The nanobody covered a largely helical surface of a TrmB family transcriptional regulator from Nitrososphaerota, where exposed hydrophobic side chains lay beside several arginines. All structures were generated by computation, and the effects on binding were predicted from them rather than measured.

Target sequence: MRPEVRRCLISEVCLTPEQADVYLLVNVEGRMDAAGMAARLGITSEDARRLADSLVNLGGFIEYDQTRYEAMHPRFTAVNMYRRACERRGVPFGRNKDVDNIGVELERPYEDARTNMASRGSR

Starting binder sequence: QLQLVESGGGLVQAGGSMRLSCAASGSVSDGWAGWHRQAPGKQRELVAAIMGDYTDYDDSVKGRFTISRDNTKNTVYLQMNSLKVEDTAVYYCARMKETGGGQKYYWGQGTQVTVSS

Folding the sequences together gives this model.
């Protein structure tokens, strides 16, 4: 994966390591339910749901349906979450190259996952 | 209940132009808004998005499509120029509404855009 991206999610966007891992997983592999996250990350389904719900609240995910979560495009979700982190810290929101790089690095895997989901979910 | 009303779709010849509109019936945040599309047999993909002064586009539409927002009308637009047959899809508007400690995204029902050769 991309360790620099993970580090920036934690340091700049102020995600916990666990939140960063869930965010990266869903961006790279596509929409997923809590059981799928749990299996991939080696955590409980309860913890996966709690973390995914927290990412919905932060603006990184949406609820796709009753059970599944989907990442919105990372060039916008990383920036949106960073904006809200700036608000919580009381600092001005502005361009941050490290945050912009998160979306740049995740764009290709994100789009590939959407293509793979189309071949699997079209039926 | 928040409703998004999409309009402007239809049939257009390749090379033509079309503007899509997405009006919200209730209060929405001025954060992220965007247009997605879904072609037959394909996954829904992000086409264009806007958040404040920040805009971005899928590579396939850069230079041809422009997203904009009129906050006085609570409406987001997608101007589509130089349309190609591969732009044929159902186009969905997504708008964000901030709640207590979180954000929710709402989707429109979609509007069909068909580009004929």
């Amino acid at each position: 994966m991309r360790p620099e991206v993970r580090r920036c999610l934690i340091s700049e966007v102020c995600l916990t390591p666990e939140q960063a891992d869930v965010y990266l997983l869903v961006n790279v592999e596509g929409r997923m339910d809590a059981a799928g996250m749990a299996a991939r990350l080696g955590i409980t389904s309860e913890d996966a749901r709690r973390l995914a719900d927290s990412l919905v609240n932060l603006g990184g995910f949406i609820e796709y349906d009753q059970t599944r979560y989907e990442a919105m495009h990372p060039r916008f979700t990383a920036v949106n979450m960073y904006r809200r982190a700036c608000e919580r810290r009381g600092v001005p929101f502005g361009r941050n190259k490290d945050v912009d790089n998160i979306g740049v690095e995740l764009e290709r895997p994100y789009e590939d996952a959407r293509t793979n989901m189309a071949s699997r979910g079209s039926r | 209940q928040l409703q998004l009303v999409e309009s402007g779709g239809g049939l257009v010849q390749a090379g033509g132009s079309m503007r899509l509109s997405c009006a919200a019936s209730g209060s929405v945040s001025d954060g992220w808004a965007g247009w997605h599309r879904q072609a037959p047999g394909k996954q829904r993909e992000l086409v264009a998005a806007i958040m404040g002064d920040y805009t971005d586009y899928d590579d396939s539409v850069k230079g041809r499509f422009t997203i904009s927002r009129d906050n006085t009308k609570n409406t987001v637009y997608l101007q589509m120029n130089s349309l190609k047959v591969e732009d044929t899809a159902v186009y969905y508007c997504a708008r964000m509404k901030e709640t207590g400690g979180g954000q929710k995204y709402y989707w429109g029902q979609g509007t069909q855009v068909t580009v004929s050769s």

Residues were numbered sequentially along each chain, without an antibody numbering scheme.

## Step 1: D30N

D30N was predicted to bind about on par with the starting design, which remained the running best. Neither Asp30 nor Asn30, in the binder's CDR1, made lasting contact with the target, probably explaining the tolerance.

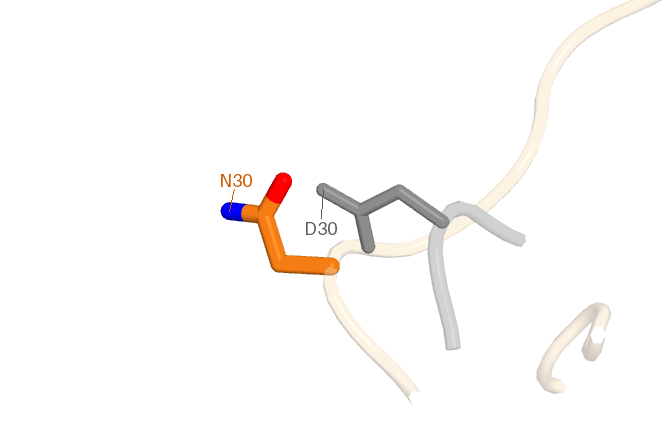
D30N is shown with the old side chain gray and the new one orange; target residues, blue in other close-ups, are too distant to appear. Throughout, dashed lines are the polar contacts of just the one model drawn; a bond that most other predictions lack is treated as absent in the text.

## Step 2: Y54S, D56F, Q103P

The predicted affinity of the Y54S, D56F, Q103P variant was lower than that of the running best. Binder Tyr54 had rested against target Val79 and Arg95, binder Asp56 had formed a salt bridge with target Arg75, and binder Gln103 had hydrogen-bonded to target Asn80. The variant could not be placed reliably, and no single replacement could be blamed.

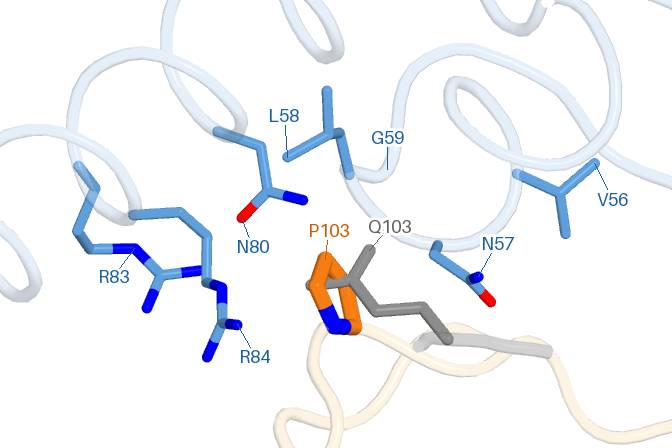
Q103P is shown with target Asn57, Asn80, Arg83 and Arg84.

## Step 3: Y54S

With Y54S alone, the modelled association deteriorated. No dependable complex emerged, but serine was probably too short to cover target Val79 and Arg95 as the CDR2 tyrosine had.

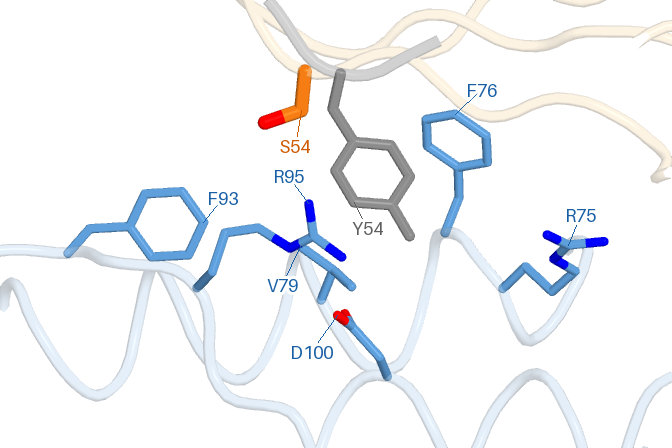
Y54S is shown with target Val79, Phe93, Arg95 and Asp100.

## Step 4: Y54E

In simulations, Y54E was predicted to bind less favorably than the running best. Glutamate could in principle pair with target Arg95, yet its placement was uncertain. Both replacements of binder Tyr54 suggested that this site needed the ring's broad surface.

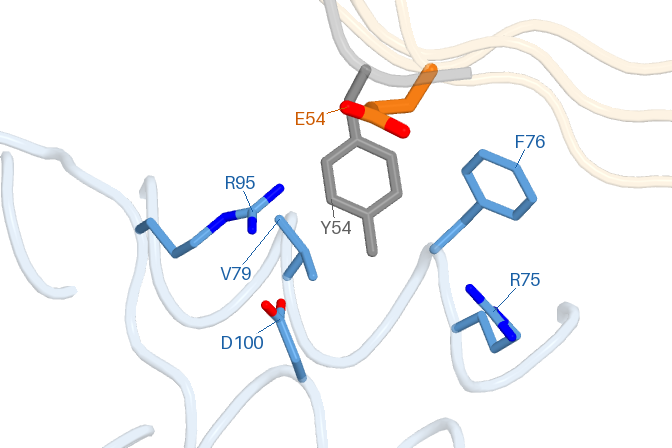
Y54E is shown with target Val79, Arg95 and Asp100.

## Step 5: W32Y, M96E, T99V

W32Y, M96E and T99V gave a binder predicted to be tighter, and it became the running best. In CDR3, Met96 had only grazed target Asn80 and Arg83, whereas Glu96 hydrogen-bonded to the first and formed a salt bridge with the second. Binder Tyr32 lay against target Phe76, as tryptophan had, and position 99 made no steady contact either way.

Binder Gln103 also traded its hydrogen bond to target Asn80 for a backbone bond to Asn57, and binder Tyr105 gained one to target Gly59. The new charge pair was a plausible cause, although this step did not isolate it.

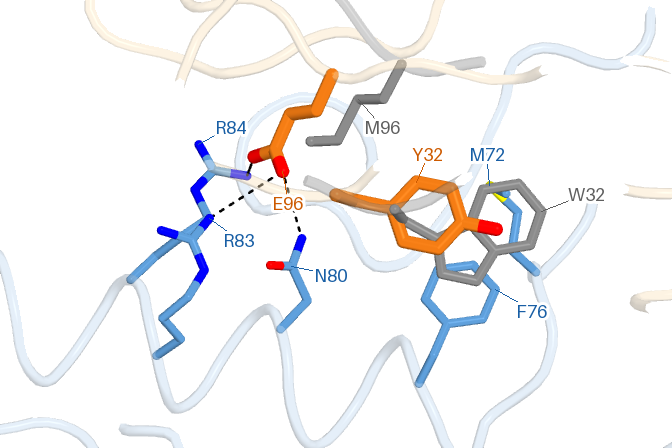
W32Y and M96E are shown with target Phe76, Asn80, Arg83 and Arg84.

## Step 6: G31Y, Y32F, A49V

The computed affinity of the G31Y, Y32F, A49V variant was far lower than that of the running best. Binder Tyr32 had leaned on target Phe76, while binder Gly31 and Ala49 had only brushed target Arg83 and Phe76, respectively. Added bulk or the missing hydroxyl may have mattered, but without a trustworthy structure the cause stayed open.

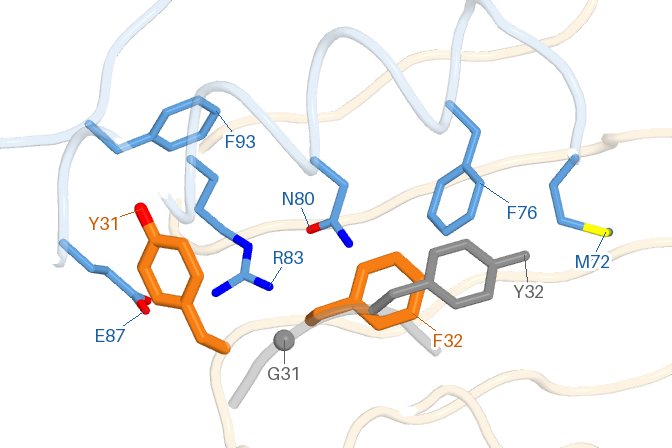
Y32F and G31Y are shown with target Phe76, Asn80 and Arg83.

## Step 7: Y105W

With Y105W, the predicted association deteriorated sharply. In CDR3, Tyr105 had nestled against target Gly59, Met72 and Phe76, hydrogen-bonding to the Gly59 backbone and to Asn80. The variant found no convincing position; tryptophan, larger and lacking the hydroxyl, presumably could not fill both roles.

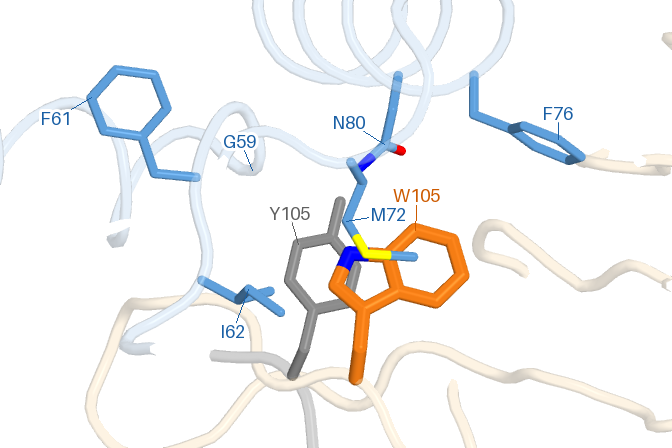
Y105W is shown with target Gly59, Met72, Phe76 and Asn80.

## Step 8: G31R, D56N, Y105P

In simulations, the G31R, D56N, Y105P variant was predicted to bind far less favorably than the running best. It put a positive charge near target Arg83, neutralized the binder's partner for target Arg75, and removed the ring of binder Tyr105. Any of these could have hurt, and the new contacts remained unresolved.

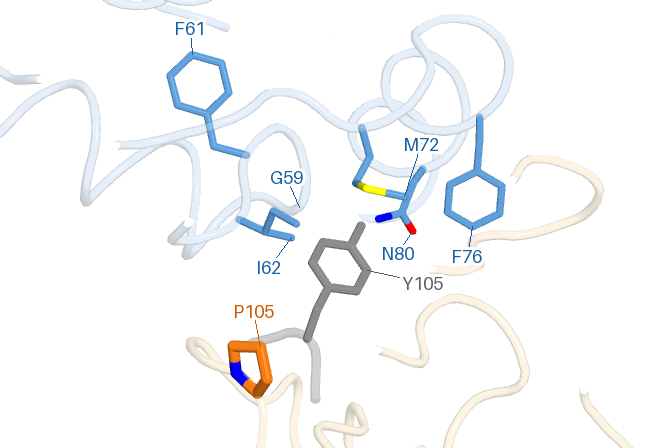
Y105P is shown with target Gly59, Met72, Phe76 and Asn80.

## Step 9: M51I, E96W, Q103A

M51I, E96W and Q103A were together predicted to tighten binding, and all were carried forward. Binder Ile51 kept methionine's contacts with target Val79 and Asn80, left Phe76, and reached Arg83 and Phe93. Binder Trp96 exchanged glutamate's polar bonds for packing against target Leu58, Gly59 and Arg84.

Binder Ala103 retained a backbone hydrogen bond to target Asn57 but no longer lay against Arg84, and binder Glu98 gained salt bridges with target Arg83 and Arg84. The net gain did not show that each replacement had helped.

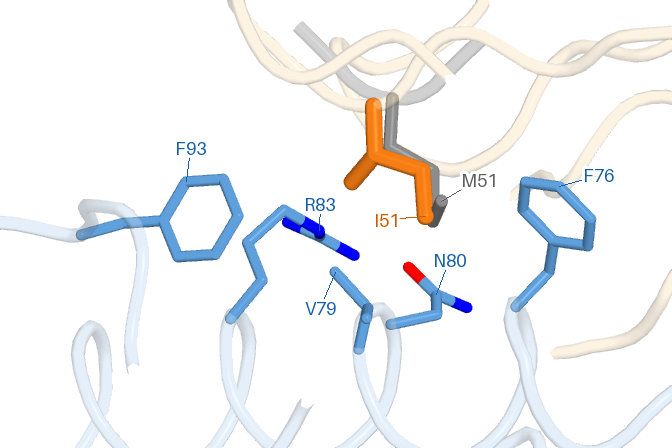
M51I is shown with target Phe76, Val79, Asn80, Arg83 and Phe93.

## Step 10: I51M

The I51M reversion had lower predicted affinity than the running best. Binder Met51 still touched target Val79, Asn80 and Arg83 but missed Phe93, and binder Ala103 lost its bond to target Asn57. With Trp96 in the binder, isoleucine apparently fitted better, and it stayed.

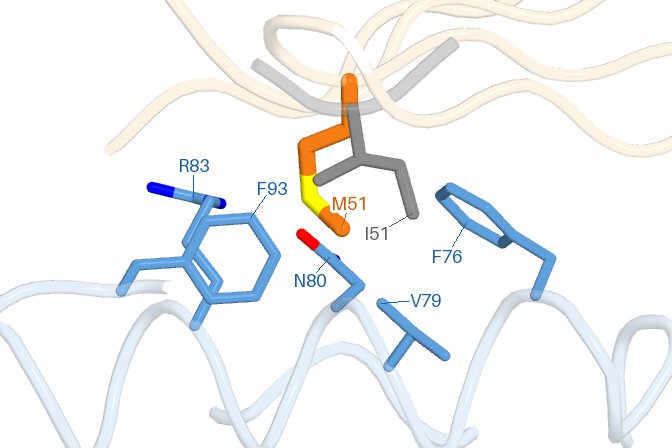
I51M is shown with target Val79, Asn80, Arg83 and Phe93.

## Step 11: A103Q

With A103Q, the modelled association deteriorated greatly. Binder Gln103 lay against target Arg84, but the backbone bond to target Asn57 disappeared. Binder Trp96 also parted from target Leu58, and binder Tyr54 from target Phe93. The smaller alanine probably let CDR3 settle more comfortably.

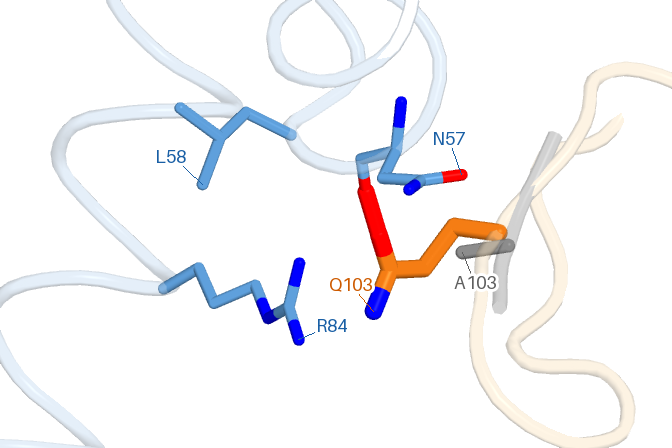
A103Q is shown with target Asn57, Leu58 and Arg84.

## Step 12: I51V, D56E, Y105Q

From simulations, the I51V, D56E, Y105Q variant was expected to bind much less favorably than the running best. The nanobody shifted, bringing its Val51 onto target Met72 and Phe76. Binder Glu56 hydrogen-bonded to target Tyr110 instead of pairing with Arg75. Binder Gln105 lost tyrosine's bonds to target Gly59 and Asn80 and sat against Ile62 and Glu63. Even conservative replacements could have contributed to this rearrangement, though none was tested alone.

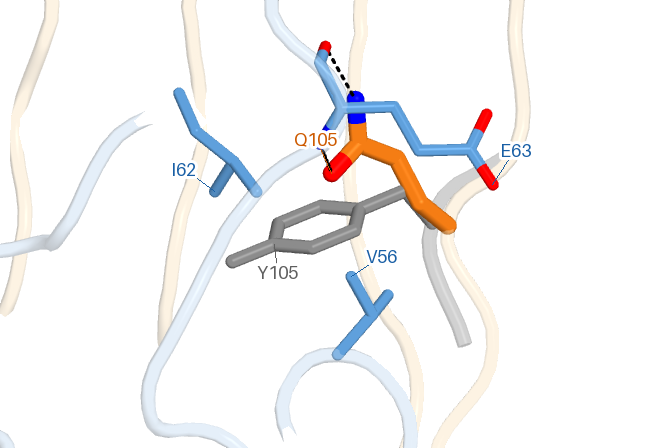
Y105Q is shown with target Val56, Ile62 and Glu63, the old binder laid onto the new pose.

## Step 13: W96E

W96E was predicted to bind more tightly and became the running best. Binder Glu96 gave up tryptophan's packing, hydrogen-bonded to target Asn80, and formed salt bridges with both Arg83 and Arg84. The backbone of binder Gly101 also bonded to target Arg84, although binder Glu98 lost its bridge to target Arg83. A carboxylate seemed to suit this positive patch better than a large ring, so step 9 may have succeeded despite its tryptophan.

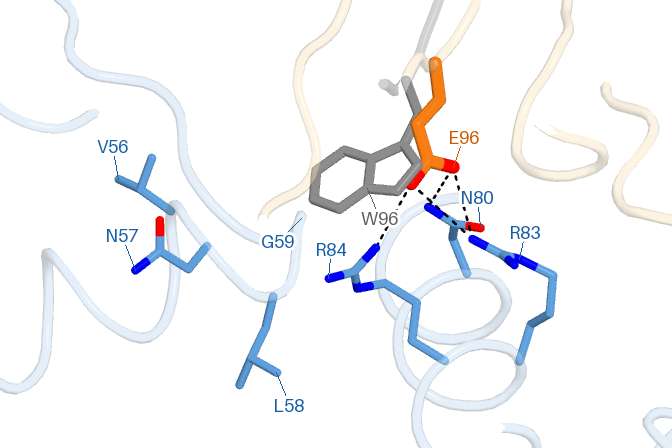
W96E is shown with target Leu58, Gly59, Asn80, Arg83 and Arg84.

## Step 14: I51M

The computed affinity of the I51M variant was higher than that of the running best, and methionine was kept. Binder Met51 gave up target Arg83 and gained Phe76 while holding Val79, Asn80 and, this time, Phe93. The binder differed from that of step 10 only at position 96, so the better side chain at 51 depended on that choice. Flexible methionine perhaps spanned both target phenylalanines more easily once the tryptophan was gone.

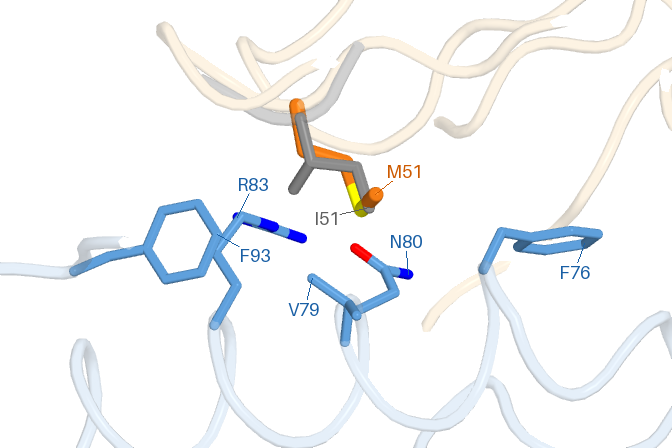
I51M is shown with target Phe76, Val79, Asn80 and Phe93.

## Step 15: E96S

With E96S, the predicted association weakened severely. No reliable arrangement was found, but short, neutral serine was unlikely to replace glutamate's bonds to target Asn80, Arg83 and Arg84.

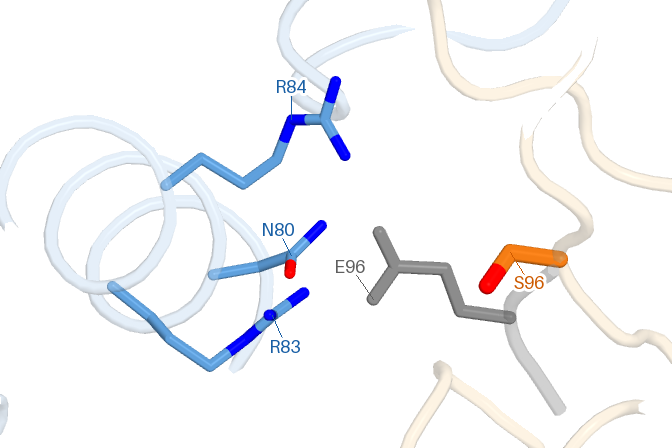
E96S is shown with target Asn80, Arg83 and Arg84.

## Step 16: G31D, E96M, A103N

In simulations, the G31D, E96M, A103N variant was predicted to bind far less favorably than the running best. It removed the charge of binder Glu96, enlarged binder Ala103 beside target Asn57 and Arg84, and added an acid where binder Gly31 had skimmed target Arg83. Earlier single replacements cast suspicion on the changes at 96 and 103, but the complex was too uncertain to confirm this.

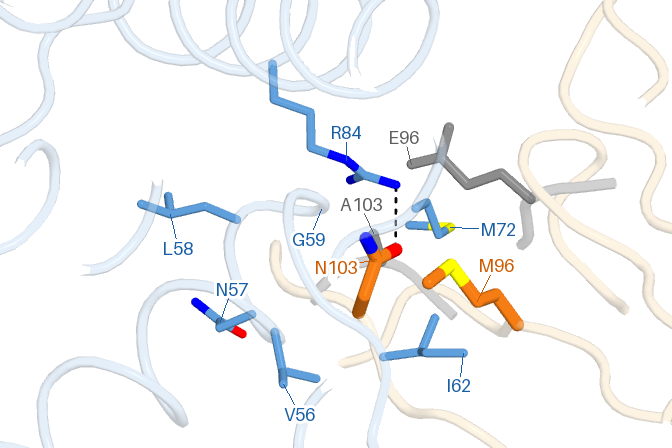
A103N and E96M are shown with target Asn57, Leu58, Gly59 and Arg84.

## The resulting design

The best design came from step 14. It carried W32Y, M96E, T99V and Q103A and was predicted to bind far better than the start, with a confidently modelled interface.

Final binder sequence: QLQLVESGGGLVQAGGSMRLSCAASGSVSDGYAGWHRQAPGKQRELVAAIMGDYTDYDDSVKGRFTISRDNTKNTVYLQMNSLKVEDTAVYYCAREKEVGGGAKYYWGQGTQVTVSS

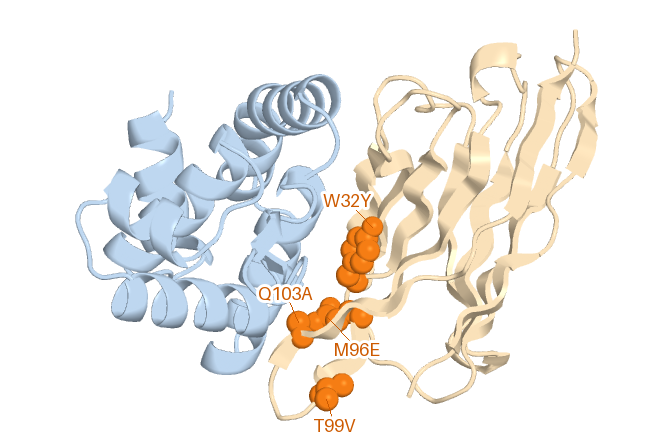
The final complex is shown with the target pale blue, the binder pale orange, and side chains that differ from the start as orange spheres.

The predictions favored a binder that covered target Met72, Phe76, Val79 and Phe93 with aromatic and hydrophobic side chains, supplied by its Tyr32, Leu46, Met51, Tyr54, Tyr105 and Trp107. Tyrosine suited binder positions 54 and 105, where it combined packing with hydrogen bonds. Acids matched the arginines: binder Glu96 paired with target Arg83 and Arg84, and binder Asp56, never replaced alone, with target Arg75.

Within the binder, the predictions also favored a small alanine at 103, and methionine at 51 when glutamate occupied 96. They argued against removing the ring at 54, enlarging it at 105, restoring glutamine at 103, or giving up the negative charge at 96.